# A nanobody against archaeal adenylate kinase

Target, archaeal adenylate kinase: MEKILFTGPPGSGKGTQAKLLKKYGYIHLSSGDLIRNSKDSVIVDYRENGGYVKGKFLLDELIFKMLNEEISKFPENSKGYILDGFVRNIKQAKDAKKRRLLDKVFYFIINKNTSIERRMKRKEERTDDKPESMESRLEVYKKETEPILEYLKENFEFYSVDASHTIEEIHKEVKRILKLD

Starting nanobody, numbered sequentially along its chain: DVQLVESGGGLVQPGGSLRLSCAYSGSTSSIDRMDWYRQAPGKERELVAGIYWGYRGRADSTNYADSVKGRFTISRDSAKNTVYLQMNSLKPEDTAVYYCNARVITGFLVDYYWGQGTQVTVSS

Here is the predicted structure of the unmutated complex.
Amino acid sequence: MEKILFTGPPGSGKGTQAKLLKKYGYIHLSSGDLIRNSKDSVIVDYRENGGYVKGKFLLDELIFKMLNEEISKFPENSKGYILDGFVRNIKQAKDAKKRRLLDKVFYFIINKNTSIERRMKRKEERTDDKPESMESRLEVYKKETEPILEYLKENFEFYSVDASHTIEEIHKEVKRILKLD
Amino acid sequence: DVQLVESGGGLVQPGGSLRLSCAYSGSTSSIDRMDWYRQAPGKERELVAGIYWGYRGRADSTNYADSVKGRFTISRDSAKNTVYLQMNSLKPEDTAVYYCNARVITGFLVDYYWGQGTQVTVSS
């Protein structure tokens, strides 16, 4: 079973790329989807109180529990899984290594023109209570995620993927790295 | 911000060998990958071989176009700031201008730098 993390700035298209791999037997695990769709009473209460991170320990334990439950449902012939929206700080990266949750990391990078274009076209993508600008979300990503990239490079197979190309071209590059036809 | 200078092109007979060099300089610490591309007359530029920098003691990773696998080898010498393309068993269809390319990553942003190219001609 291959254990894959997709990471990159918001608007990099990593969720789209993860979904394209389903036909090859990879299961896409989105943290947002898991939280959004959970019927667990603790997670429902967390979701309805608007607090994404009340007590980092509680959030980490909930995410781990949900992830294990989803993995336990995998068909025996599953190729692997792709985590999307996980590993947002150094503690989570160290936990992922300790728990053997990851083997490979795909880091989606973008050029300046693509970053500007995607900011203008994807302003309505909601990750909070208001249509906040993509610039604000990119600043948060830079401050929170870039510091852990050195740890990820040291501890996992690490691949940088230029997400400035078409969806098909990016998918071709991801397939090449995974040695898929 | 990164400068690339190719050398080693020339005229060679079918079955012969050439070694291309790409010397890189400038702000090179953020290079994560270098590639060789080629462009034959009337054709689009195509990837020939790529080399990803191994992170801190890890081995470099390489990839090749199907048309050159087993004949071409990409390598680097970091002490000389140079990437090489060893081309063996050359064929007339390998005739092209060969370009060196460097990929530079700063944070989540990517930039590409190109050399001027070097001509390889495989002819009797």

All structures and binding effects here are computed rather than measured, and could be mistaken.

## CDR2 and CDR3 on the target surface

Step 1 changes the binder's Y to T at position 55, R to K at 56, and L to Y at 109. In CDR2, Y55 and R56 engage target E150 and E154; in CDR3, L109 rests against target I110. Does the variant at least match the starting design?

Result: Yes, it is predicted to surpass it and becomes the current lead. The E150 contacts go, but binder T55 and G57 hydrogen-bond to the backbone of target K153, and Y109 spreads across target I110, N111 and K112. Backbone bonding and broader coverage may both help; no mutation is isolated.

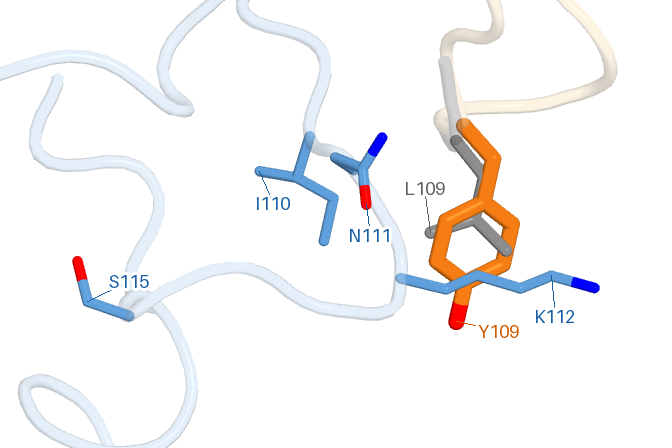
L to Y at 109 beside target I110, N111 and K112, with the old side chain gray, the new orange and target residues blue. Each close-up shows one of several predicted models, with close polar atoms joined by dashes; the description keeps to bonds found in a majority of the models.

Step 2 changes F to V at position 108, where the ring lies against target P9, I110 and Y141. Is it correct to say this outperforms the current lead?

Result: No, it is predicted to underperform. Valine touches target P9, Y141 and K142 but loses the packing on I110 and a backbone bond to Y107. A short, branched side chain may fit poorly here.

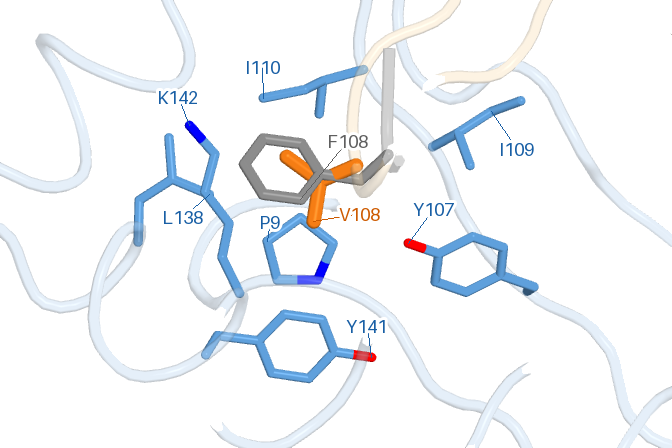
F to V at 108 near target P9, I110, Y141 and K142.

Step 3 changes Y to R at position 52 and T to S at 55, both in CDR2. Y52 hydrogen-bonds to target E173 and R176, while T55 holds target K153. Does affinity improve?

Result: No, predicted affinity is poorer. R52 forms a salt bridge with target E173, but S55 only grazes K153. The charge pair apparently cannot offset losing the ring, threonine's methyl group, or both.

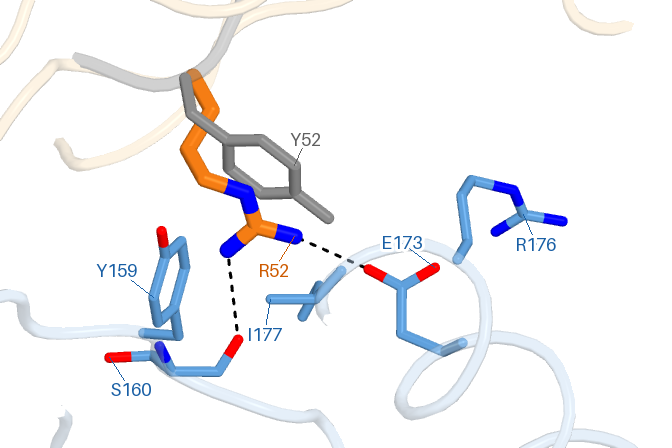
Y to R at 52 near target S160, E173 and R176.

## The CDR3 loop and binder position 58

Step 4 changes V to T at position 110, which sits against target I109, I110 and N111. In what direction, if any, does binding move?

Result: Sharply downward, in the prediction. Threonine keeps the backbone bond to target I110 but packs only against I109. The shapes are similar, so a polar hydroxyl in a greasy site is the likely cost.

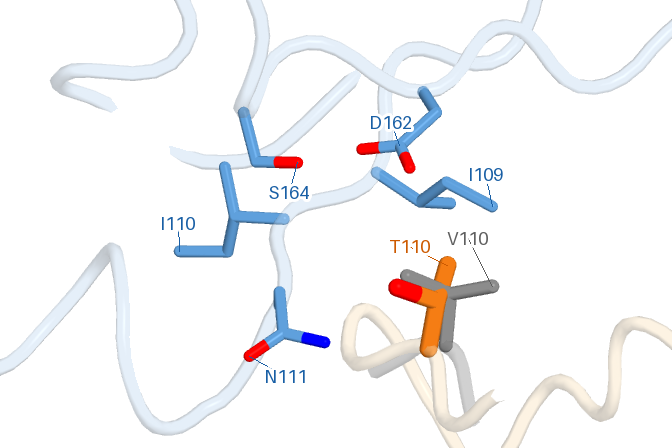
V to T at 110 beside target I109, I110 and N111.

Step 5 changes R to P at position 58 and Y to H at 109. R58 lies along target E157 and Y159 and bonds to the F158 backbone; Y109 covers target I110 to K112. Does the variant at least equal the current lead?

Result: No, it is predicted to fall far short, with no reliable binding position. Proline could distort CDR2, though histidine may share the blame.

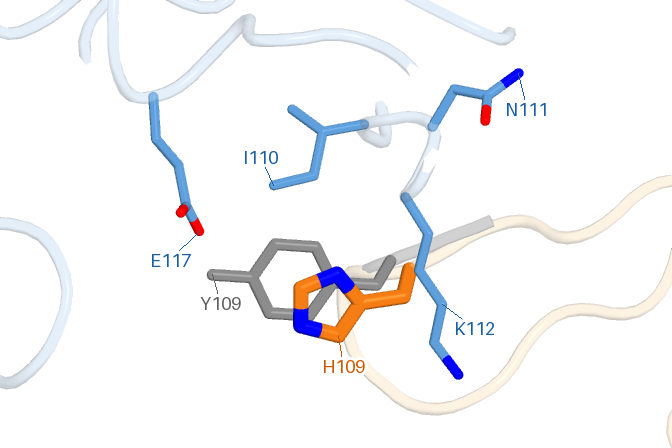
Y to H at 109 with target I110, N111 and K112.

Step 6 changes R to M at position 58 and Y to S at 109, replacing the same residues against target E157 to Y159 and I110 to K112. Does this outperform the current lead?

Result: No, predicted performance is on par, and the lead stays. The binder shifts: M58 meets target F156 and E157, S109 makes little contact, and binder L47 and Y52 gain packing. Neither arginine nor tyrosine seems indispensable, perhaps because the shift compensates.

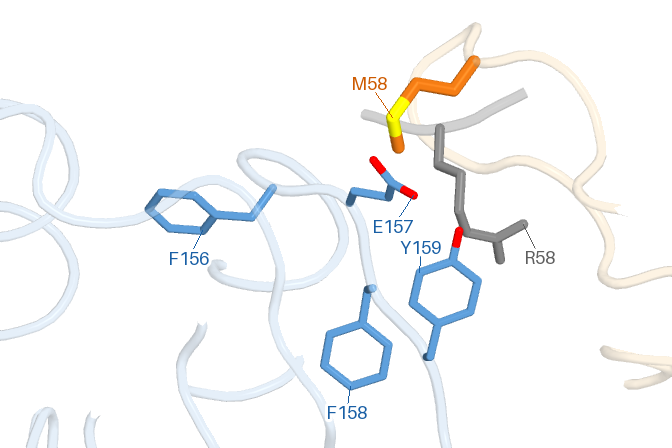
R to M at 58 beside target F156, E157 and Y159.

Step 7 changes F to M at position 108, removing the ring from target P9, I110 and Y141. Does this give better affinity?

Result: Yes, predicted affinity is better, and this becomes the current lead. M108 touches only target K142, which hardly explains the gain. Elsewhere, binder R33 pairs with target E173, L47 meets R176 and Y52 meets Y159. A flexible, unbranched chain may let the whole binder settle better.

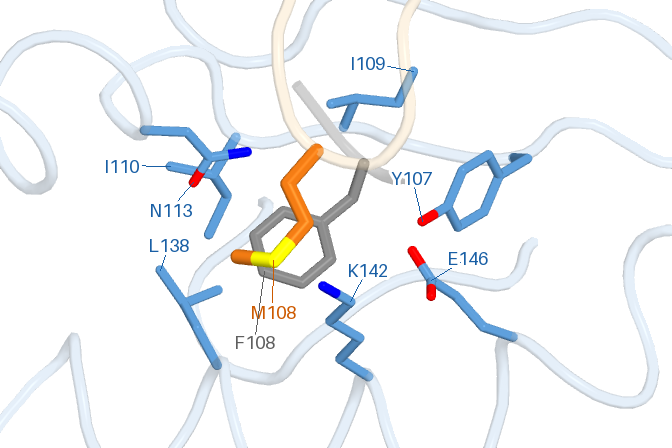
F to M at 108 near target I110, L138 and K142.

## Binder position 52 and the CDR3 contacts

Step 8 changes Y to T at position 52. The tyrosine now lies against target Y159, E173 and I177 and hydrogen-bonds to E173. Which way, if any, does binding move?

Result: Steeply downward, as modelled. Threonine makes no lasting contact, the binder shifts, and binder K56 ends up near the like-charged target K97. This isolated change suggests that the ring and its hydroxyl anchor the interface.

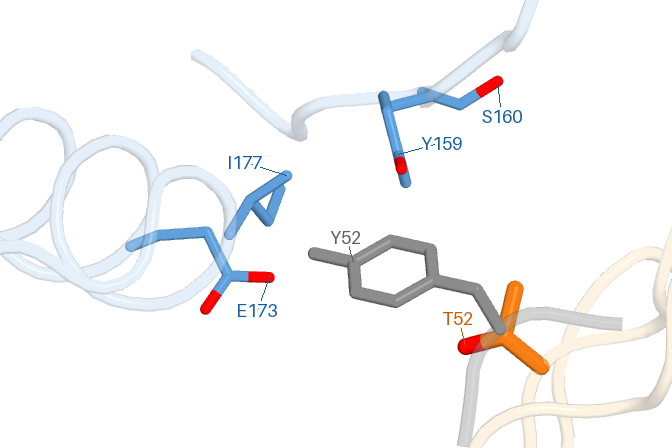
Y to T at 52 near target Y159, E173 and I177.

Step 9 changes Y to W at position 52, M to G at 108, and Y to L at 109. The old residues touch, respectively, the target's E173 patch, K142 and N113. Is the variant at least as good as the current lead?

Result: No, it is predicted to be much weaker, and no placement is trustworthy. Tryptophan lacks the hydroxyl and glycine may loosen CDR3, but the effects cannot be separated.

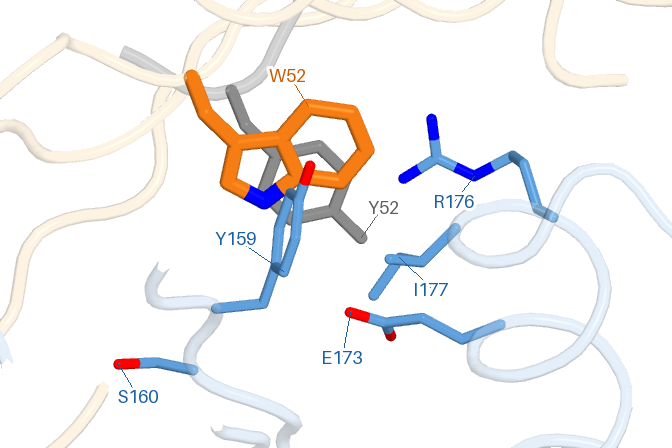
Y to W at 52 with target Y159, E173 and I177.

Step 10 changes V to L at position 110, which now contacts target I109, N111 and D162, with a backbone bond to N111. Is it correct to say leucine outperforms valine?

Result: No, it is predicted to underperform badly. Leucine keeps target I109 and D162 but loses N111 and that bond. Taken with threonine, this suggests the site needs valine's compact shape as well as its nonpolar surface.

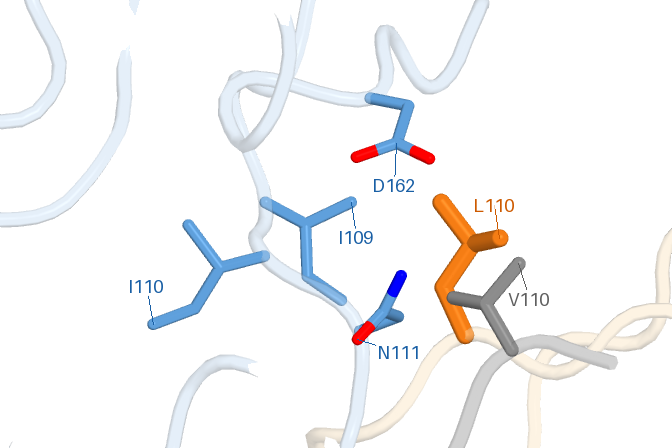
V to L at 110 beside target I109, N111 and D162.

Step 11 changes I to H at position 105 and Y to F at 109. I105 rests on target I109, and Y109 on target N113. Does affinity improve?

Result: No, computed affinity is far poorer. Yet H105 reaches target Y107, K153, F158 and S160, and F109 adds target I116. Burying a polar ring may be costly, but these contacts alone do not explain the drop.

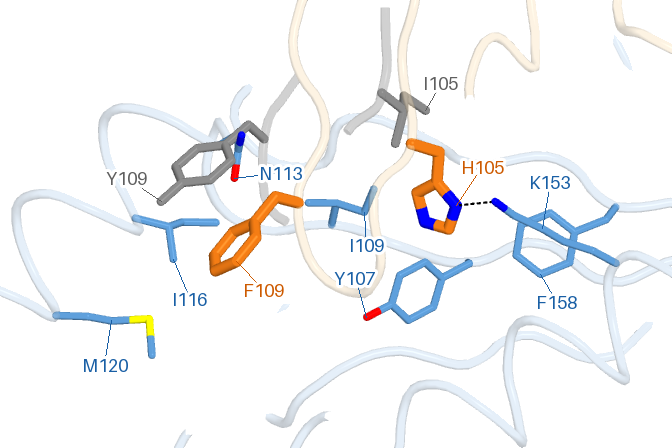
I to H at 105 and Y to F at 109 near target I109, N113, I116 and K153.

Step 12 changes R to G at position 103 in CDR3. The arginine bonds to the backbone of target S160 and forms a salt bridge with E173. Where does binding go?

Result: Downward, by prediction. Glycine holds nothing, and the binder shifts so that its D32, R33 and Y52 bond to target S160 instead. These substitutes apparently cannot replace one long, positive side chain linking both sites.

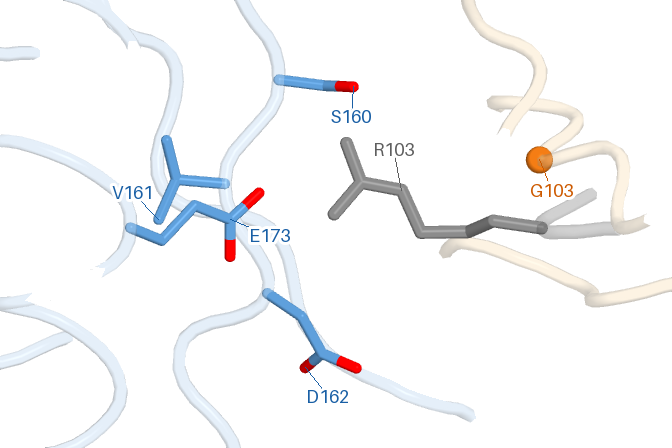
R to G at 103 near target S160 and E173.

## CDR1 and CDR2

Step 13 changes D to Q at position 32, G to F at 57, and Y to S at 109. D32, in CDR1, brushes target S160; G57 bonds backbone to backbone with target K153; Y109 touches target N113. Does the variant at least match the current lead?

Result: No, it is predicted to fall far short. Q32 bonds to target S160 and F57 lies across E154 to F156, but binder T55's bond to K153 is lost. S109 was tolerated in step 6, so suspicion leans toward the other mutations, perhaps a bulky ring disturbing CDR2.

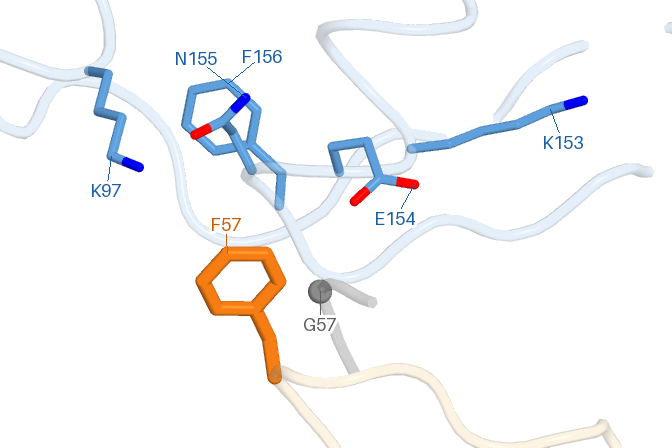
G to F at 57 beside target K153, E154, N155 and F156.

Step 14 changes Y to N at position 52, G to S at 57, and Y to H at 109. The old residues contact the target's E173 patch, K153 and N113, respectively. Does this outperform the current lead?

Result: No, it is predicted to underperform greatly, without a dependable bound arrangement. Given step 8, losing Y52 could suffice, although the other mutations may contribute.

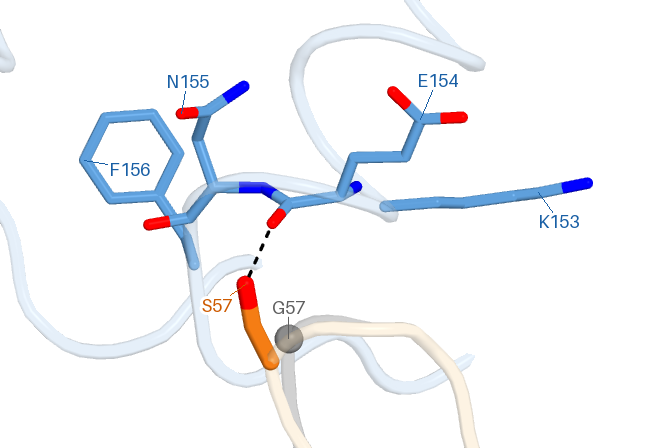
G to S at 57 with target K153, E154 and N155.

Step 15 changes R to K at position 33 and W to F at 53. R33 forms a salt bridge with target E173, while W53 has no consistent target contact. Does this give better affinity?

Result: Yes, predicted affinity is better, and both mutations are kept. K33 only skims target E173, and F53 still makes no stable contact. However, binder K56 gains a salt bridge with target E154, and R58 bonds to the K153 and E154 backbone as G57 lets go. The benefit may be indirect, through repositioning CDR2.

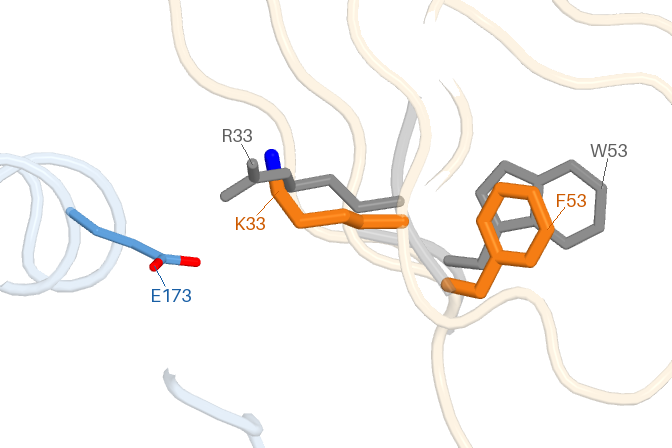
R to K at 33 and W to F at 53, with target E173.

## What this target wants

The best design carries K33, F53, T55, K56, M108 and Y109 from steps 1, 7 and 15. It is predicted to bind far better than the start, with a confidently modelled interface.

Final sequence: DVQLVESGGGLVQPGGSLRLSCAYSGSTSSIDKMDWYRQAPGKERELVAGIYFGTKGRADSTNYADSVKGRFTISRDSAKNTVYLQMNSLKPEDTAVYYCNARVITGMYVDYYWGQGTQVTVSS

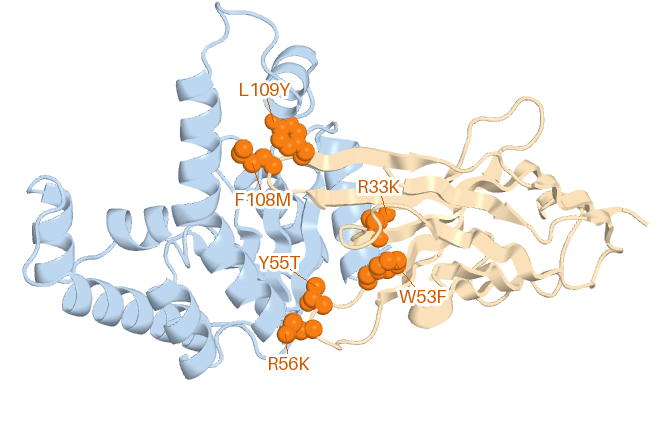
The final complex, with the target pale blue, the binder pale orange and the changed side chains as orange spheres.

The predictions favor tyrosine at binder position 52, covering target Y159 and I177 while bonding to E173, and arginine at 103, linking target S160 and E173. They favor compact, nonpolar valine at 110 against target I109 and N111, and flexible methionine at 108, which finally lies against target K112, R137 and Y141.

With less certainty, they favor T55, K56 and R58 in CDR2, supplying hydrogen bonds and positive charge along target K153 to N155, with glycine retained at 57 and isoleucine at 105. Position 109 appears more tolerant.

The predictions argue against shrinking binder Y52, removing the side chain at 103, placing valine at 108, or making 110 polar or larger. Proline at 58 and histidine at 105 or 109 are suspect, though seen only in combinations. Extra contacts alone do not ensure better predicted binding.